The binder covers a stretch of β-sheet and its adjoining loops on allene oxide cyclase from Rhizobium ruizarguesonis. Hydrophobic and aromatic side chains lie on the strands, with acidic residues around them. The structures are computed rather than measured, and so is every change in binding, which expresses how a structure predictor rates each variant's interface.

The target sequence is: MAIVIAAMFGIAAPASGASKLRLIEHSTTDAVTDLGAKGDSAGDLLTLSSEIFADDNKARVGSANGYSIRTVVGKAWECFWTVTLAKGQITTEGPYLDAGDSIMAINGGIGAYSTVRGEMAHT

The starting binder, a nanobody, is: EVQLVESGGGLVQAGGSLGLSCSASGLSFSYYTMGWYRQAPGKQREFVARIYPDGSTNYADTVKGRFTISRDNAKNTVYLQMNSLKPEDTAVYYCSSTIMKRQEYWGQGTLVTVSS

Here is the predicted structure of the unmutated complex.
């Protein structure tokens, strides 16, 4: 899965795409905890981890950990992701759609990414 | 370990019908988007059909009206009903699965041959 991080530095960002990082995610774990009603239901928890590769899909450059909560059965999750790279971490949050593209806000970071703002797209 | 196992492939005459199935294990099936892809000799693998967890579907233009994807969550199985088959439908058909468009899992494929 391709991850595109469009990050900006500073307060109000005047232009999108000021800095762009393209990564490839390889899922390593995906575990669903079925809460409440049996089967796919609102409130269900997906926990996940991934290896993160450079755009060439060969060089491992980091990892990702996160979780998602099923909000709209069969259609949407609310997700929280931490991407760990050599120079620090980036955290994101937002809706993730079963169909179509998903875009999440960058909530924060540490290290080289401590002031980052922007969005992460899953395509 | 996730495993997808296709079955139902074979030889069929043009104009005929064939049903494929794919059994899934090692995953919580009802959360997964399931799909069918095909690869003809010397060509790139191409999308055929997809069925989302809510049961909605998407088809390649080349198969619309002839192929129907369906799923049975109780049996952990996805199906592809292929009608009005053409020689151009000859390919290895692969089952796929994904959750949240993460890394896709693939079956080993089943061969469908449509003779004229």
């Amino acid at each position: 899965m391709a991850i595109v991080i469009a990050a900006m530095f500073g307060i109000a960002a005047p232009a999108s795409g000021a800095s762009k990082l393209r990564l490839i995610e390889h899922s390593t774990t995906d575990a669903v905890t079925d809460l409440g009603a049996k089967g796919d239901s609102a409130g269900d928890l997906l926990t996940l981890s991934s290896e993160i590769f450079a755009d060439d899909n060969k060089a491992r450059v980091g990892s990702a950990n996160g979780y998602s909560i099923r909000t709209v059965v069969g259609k949407a999750w609310e997700c929280f992701w931490t991407v760990t790279l050599a120079k620090g971490q980036i955290t994101t949050e937002g809706p993730y759609l079963d169909a179509g593209d998903s875009i999440m806000a960058i909530n924060g970071g540490i290290g080289a990414y401590s002031t980052v703002r922007g969005e992460m797209a899953h395509t | 370990e996730v495993q997808l196992v296709e079955s139902g492939g074979g030889l069929v005459q043009a104009g005929g019908s064939l049903g494929l199935s794919c059994s899934a294990s090692g995953l919580s099936f009802s959360y997964y988007t399931m799909g069918w892809y095909r690869q003809a000799p010397g060509k790139q693998r191409e999308f055929v059909a997809r069925i989302y967890p809510d049961g909605s579907t998407n088809y390649a233009d080349t198969v619309k009206g002839r192929f129907t994807i369906s799923r049975d969550n109780a049996k952990n199985t996805v199906y592809l009903q292929m009608n009005s088959l053409k020689p151009e439908d000859t390919a290895v058909y692969y089952c796929s699965s994904t959750i949240m468009k993460r890394q896709e899992y693939w079956g080993q494929g089943t061969l469908v041959t449509v003779s004229s």

Both chains are numbered sequentially, without an antibody numbering scheme. Mutations are always in the binder, and each mutant is built from and compared with the running best, initially the starting design.

The first mutant, Q103E, alters a CDR3 glutamine resting against target S27. Predicted affinity is essentially unchanged, and the mutation is not kept. The glutamate only grazes S27, suggesting that this contact contributes little.

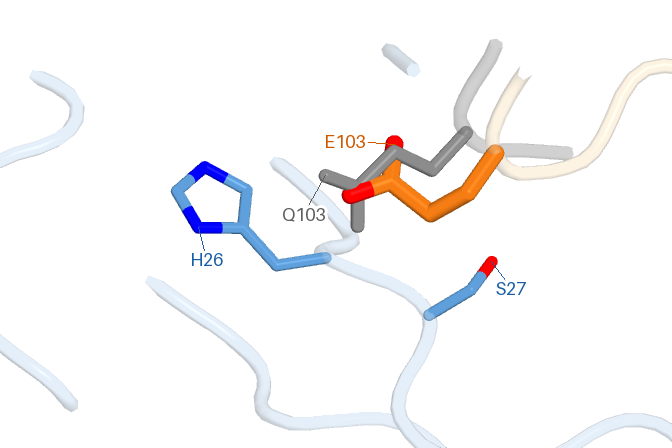
Q103E beside target H26 and S27, with the old side chain gray, the new one orange and target residues blue. Here and below, any dashes link polar atoms that lie close in one sampled model; the text follows the consensus of the predictions, so the two can differ.

M100G removes a CDR3 side chain lying against target L46, S68, W77, C79 and Y96, at a position whose backbone hydrogen-bonds to Y96. The mutant comes out level in the prediction and is set aside. Glycine makes little contact, but binder K101 takes over the backbone bond to Y96 and touches target M1 and G100, which may offset the loss.

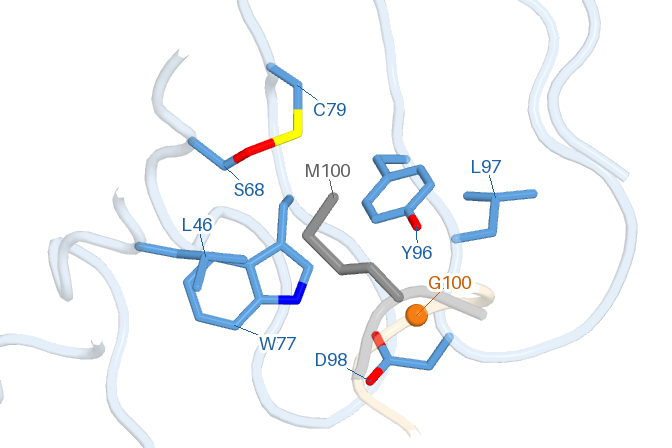
M100G with target L46, S68, W77, C79 and Y96.

Y31H and R102Y are made together. In CDR1, Y31 touches target V32, D40 and W77 and hydrogen-bonds to D44 and the G39 backbone. In CDR3, R102 forms salt bridges with target E25 and D30, hydrogen-bonds to S27, S50 and the S49 backbone, and touches L48. The pair is predicted to strengthen binding and becomes the running best. H31 keeps the tyrosine's partners except G39, while Y102 lies against target E25, S27, L48 and W81 without the polar bonds. Binder Y32 and Q103 gain hydrogen bonds to target D30 and S27, respectively. This mutant alone cannot show which mutation helps.

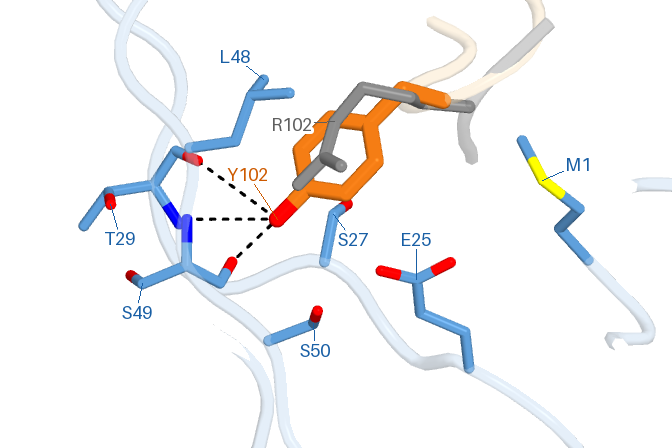
R102Y with target E25, S27, L48, S49 and S50.

D54N neutralizes a CDR2 aspartate that touches target G74 and K75 and shares a backbone hydrogen bond with G74. Predicted affinity is far lower. The asparagine only brushes G74, and binder P53 loses its hold on target G74 and D98. Since the two side chains are similar in shape, attraction between the aspartate and K75 plausibly holds this loop in place.

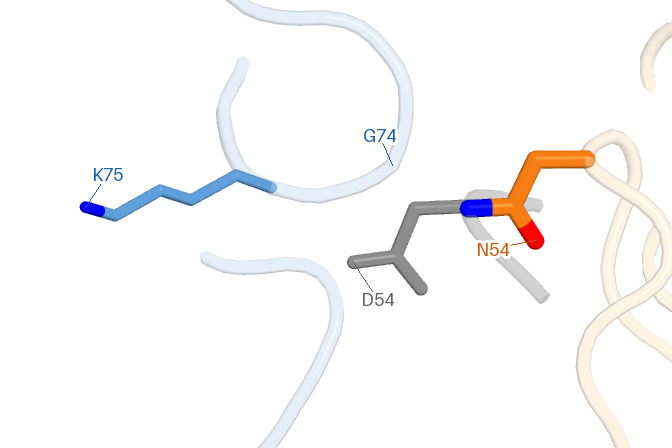
D54N with target G74 and K75.

P53H replaces the neighboring proline, which sits against target G74 and D98. The change is computed to be strongly unfavorable. The model cannot place the binder reliably, so there are no new contacts to interpret.

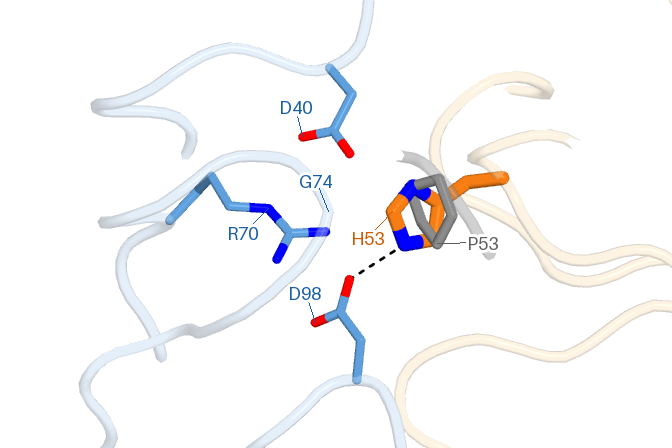
P53H with target D40, R70, G74 and D98.

P53Y puts a tyrosine at the same site beside target G74 and D98. This mutant comes out far behind in the prediction, again with an uncertain placement. Both results suggest that the site needs proline's compactness or its restraint on the backbone.

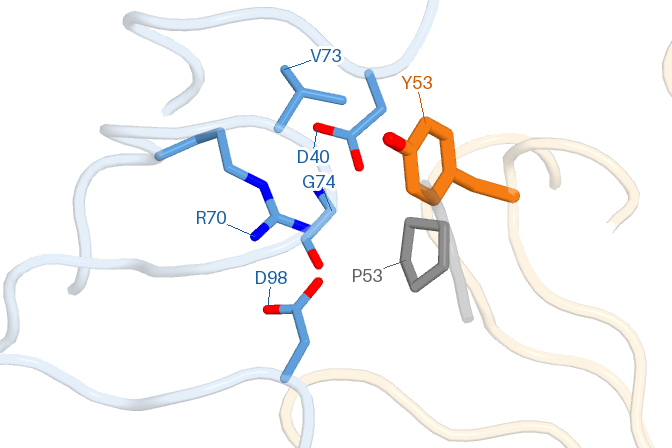
P53Y with target D40, R70, G74 and D98.

S30R and Y105H alter a CDR1 serine hydrogen-bonded to the target D40 backbone and a CDR3 tyrosine hydrogen-bonded to target D30. Together they are predicted to weaken binding greatly. H105 keeps its bond, whereas R30 only skims G39 and D40. The lost serine bond is the likelier cause, though neither mutation is tested alone.

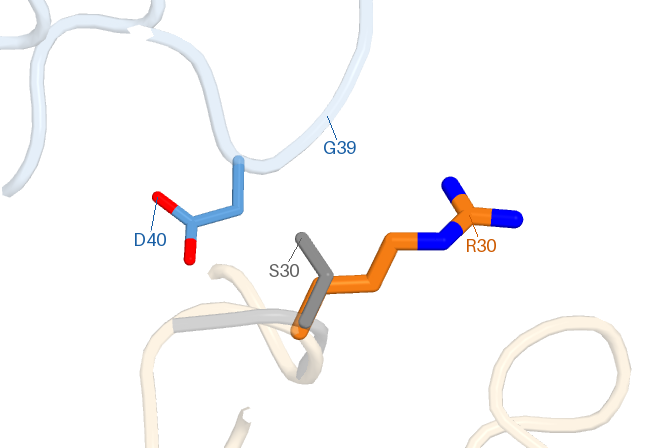
S30R with target G39 and D40.

S28T and Q103R change a CDR1 serine touching target V32 and the glutamine that now hydrogen-bonds to target S27 and touches D30. Predicted affinity hardly moves, and neither is retained. The threonine still meets V32, and R103 forms a salt bridge with D30 and a hydrogen bond to the target T28 backbone. These may merely replace the bond lost to S27.

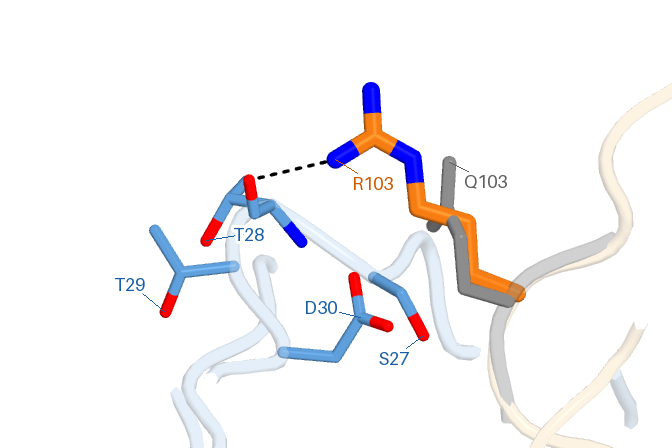
Q103R with target S27, T28 and D30.

T33K lengthens a CDR1 residue in marginal contact with target D98. The mutation is computed to be unfavorable. The lysine forms no salt bridge with D98, while binder K101 and Q103 lose their hydrogen bonds to target G100 and S27, hinting that it disturbs CDR3.

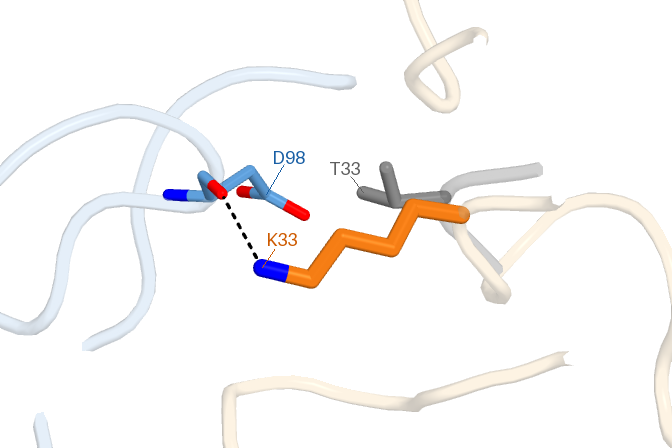
T33K with target D98.

Y32P replaces the CDR1 tyrosine that hydrogen-bonds to target D30. Predicted affinity falls steeply. No dependable arrangement of the complex emerges; proline cannot supply that bond and may also distort the loop.

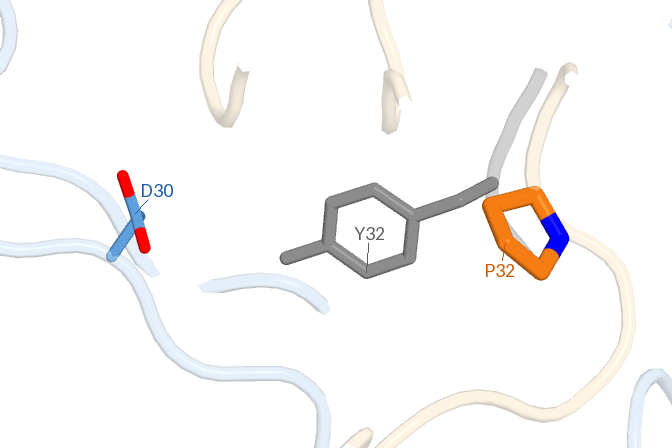
Y32P with target D30.

Y52M and D54R change CDR2 on both sides of the proline, where Y52 touches target D98 and A99 and D54 meets G74 and K75. The mutant finishes well behind in the prediction, by a large margin. M52 finds no stable partner, R54 moves to target V73, and CDR1 loses its contact with W77 and its bond to D40. A positive charge near target K75 could be repelled, but the two effects cannot be separated.

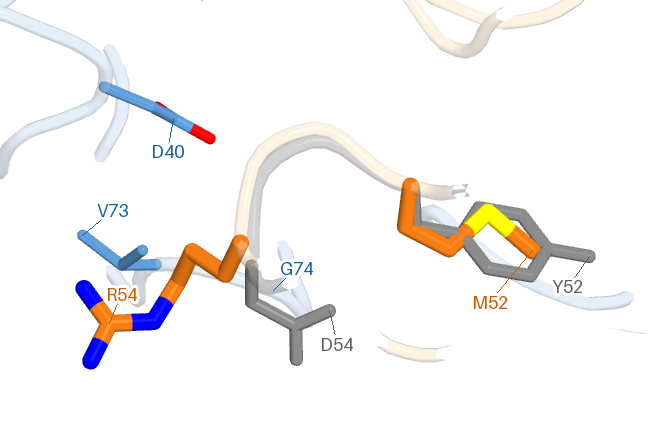
D54R and Y52M with target D40, V73 and G74, the old binder overlaid on the new pose.

K101L and Y105L put leucines in place of CDR3 residues that hydrogen-bond to the target G100 backbone and to D30, respectively. The combination is predicted to weaken binding. L101 makes only glancing contacts with target M1, Y96 and D98, and L105 has no lasting contact. Leucine's side chain cannot hydrogen-bond, so either loss could be responsible.

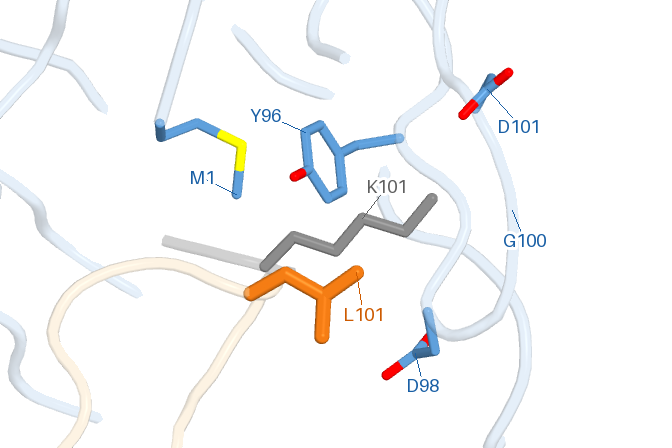
K101L with target M1, Y96, D98 and G100.

Y102M exchanges the ring lying against target E25, S27, L48 and W81 for a flexible chain. The change is computed to be neutral and is not adopted. Methionine covers much the same patch, trading L48 for M1, so the ring itself appears dispensable.

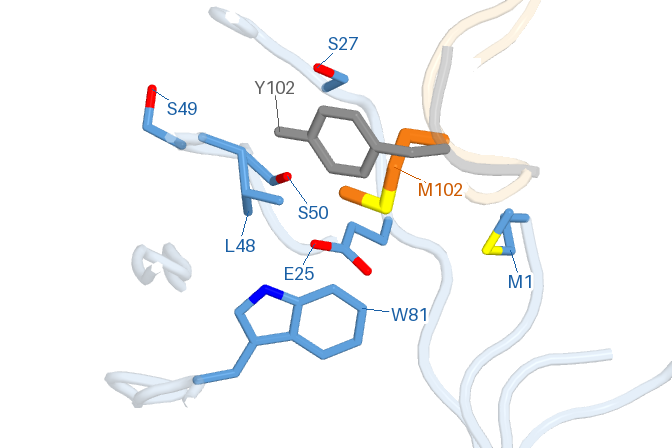
Y102M with target M1, E25, S27, L48 and W81.

Y52M and P53Q together replace the CDR2 residues touching target D98, A99 and G74. Predicted affinity is much lower. M52 again lacks a partner, Q53 shifts to target D40, and binder H31 and D54 lose target W77 and K75, respectively. This fits the earlier sensitivity of the proline, although M52 may share the blame.

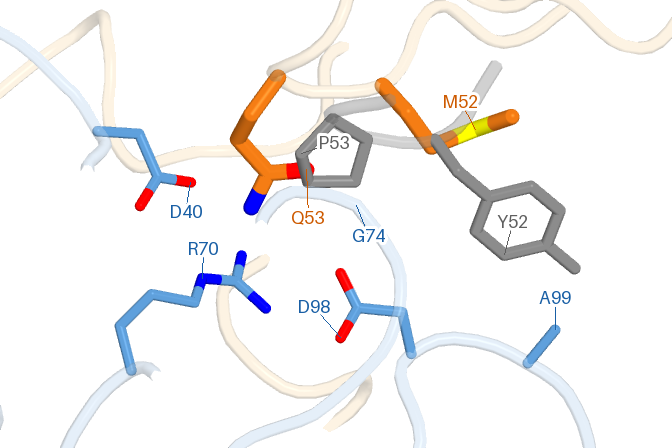
P53Q and Y52M with target D40, G74, D98 and A99.

D54Y and Y102I alter the aspartate beside target G74 and K75 and the tyrosine over E25, S27, L48 and W81. The pair is computed to be highly unfavorable. Y54 touches G74 but loses the backbone bond and K75, and I102 meets target M1, L48 and W81. Because D54N alone is costly and Y102M is tolerated, losing the aspartate is the more probable cause.

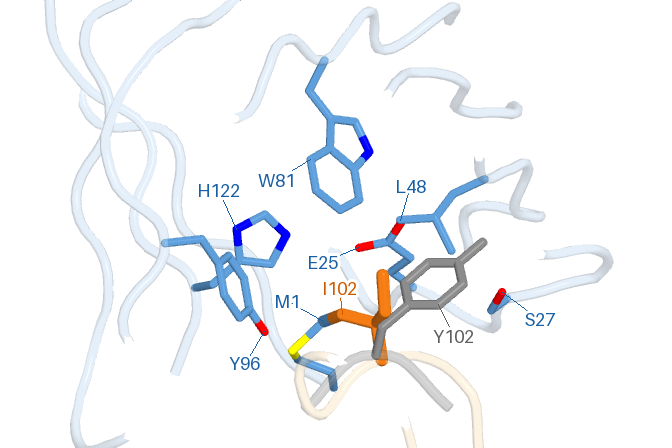
Y102I with target M1, E25, S27, L48 and W81.

Y102R returns arginine to the position where tyrosine lies against target E25, S27, L48 and W81. It comes out ahead in the prediction and becomes the running best, with H31 retained. The salt bridges to E25 and D30 reappear, as do the hydrogen bonds to S27, S50 and the S49 backbone. A long, positively charged donor seems to suit these acids and serines better than tyrosine does. The earlier gain can therefore be credited to Y31H.

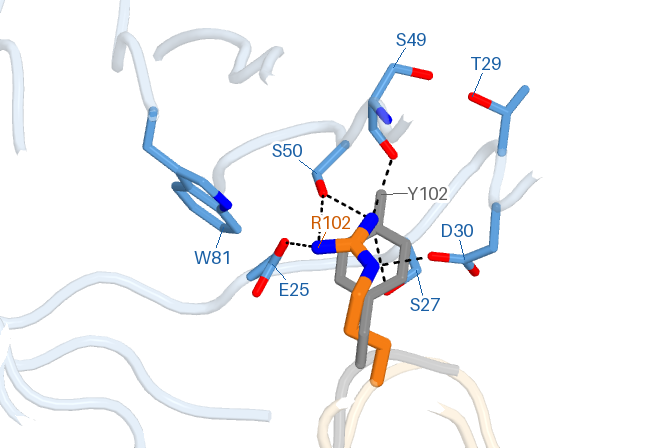
Y102R with target E25, S27, D30, S49 and S50.

H31Y and K101G change the histidine that touches target V32, D40 and W77 and hydrogen-bonds to D44, along with the lysine bonded to the target G100 backbone. They are predicted to weaken binding sharply. Y31 adds hydrogen bonds to target D34 and G39, and G101 bonds through its backbone to Y96, but binder S28 and I99 lose target V32 and W77. Undoing Y31H could account for the drop, leaving the role of K101G unresolved.

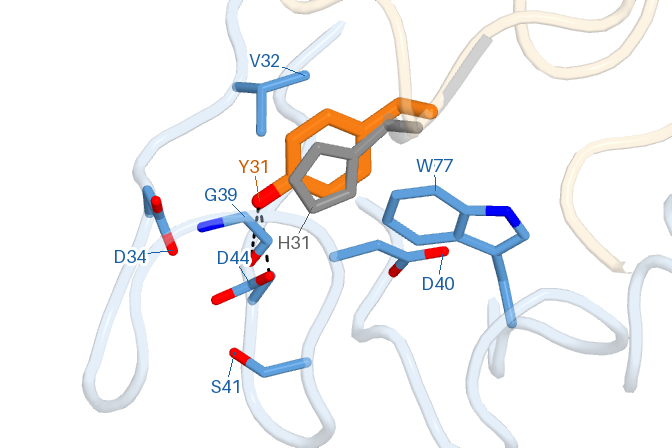
H31Y with target V32, D34, G39, D40, D44 and W77.

S56T adds a methyl group to a CDR2 serine with no persistent target contact. Predicted affinity stays about the same, and the running best stands. The threonine also remains clear of the target, which probably explains the indifference.

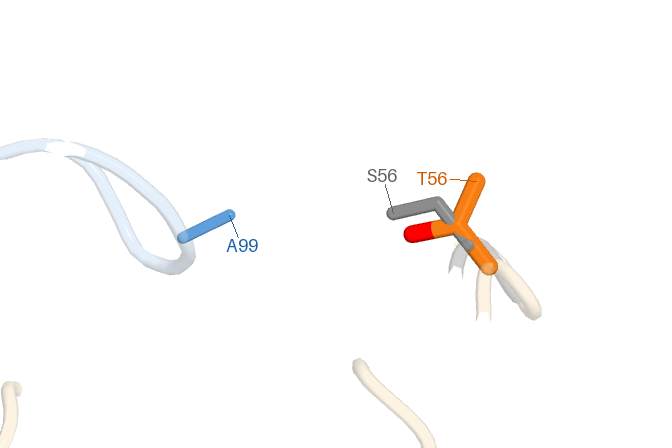
S56T with target A99.

S30N and I99L alter the serine bonded to the target D40 backbone and a CDR3 isoleucine touching target D30, L46 and W77. The mutant comes out behind in the prediction. N30 touches G39 without the serine's bond, and L99 retains only L46. Either the longer polar side chain or the shifted branch point could spoil the fit.

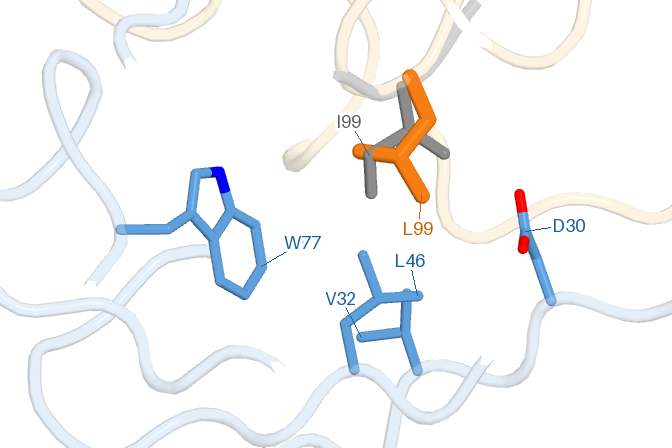
I99L with target D30, V32, L46 and W77.

The best design overall differs from the start only by Y31H, and its predicted affinity is far higher, with moderate confidence in the modelled interface. The contacts do not readily explain the gain, since histidine makes fewer than tyrosine; the smaller ring may let the binder seat better.

Its sequence is: EVQLVESGGGLVQAGGSLGLSCSASGLSFSHYTMGWYRQAPGKQREFVARIYPDGSTNYADTVKGRFTISRDNAKNTVYLQMNSLKPEDTAVYYCSSTIMKRQEYWGQGTLVTVSS

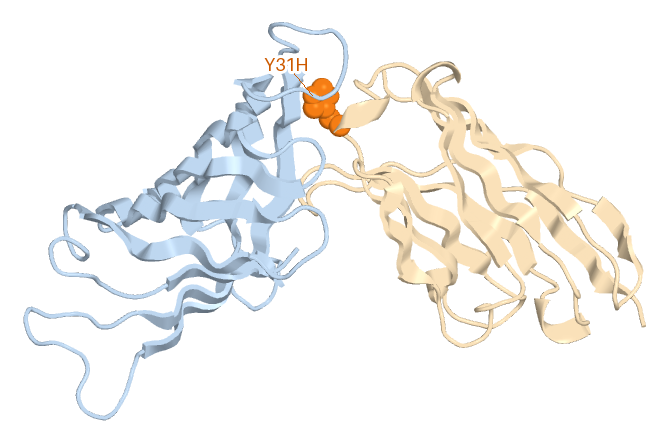
The final complex, with the target pale blue, the binder pale orange and the changed side chain as orange spheres.

Against this target, the predictions favor histidine at binder position 31, between target V32, D44 and W77, and arginine at 102, bridging target E25 and D30. They favor keeping CDR2's compact P53 and acidic D54 against target G74 and K75, and avoiding proline at 32 or lysine at 33. Binder S30, Y52, I99, K101 and Y105 are also safer left alone, although that evidence comes only from double mutants. Binder M100 covers the hydrophobic patch yet can be replaced by glycine without predicted cost, and positions 28, 56 and 103 tolerate the changes tried. Extra contacts or an added charge do not by themselves raise predicted affinity.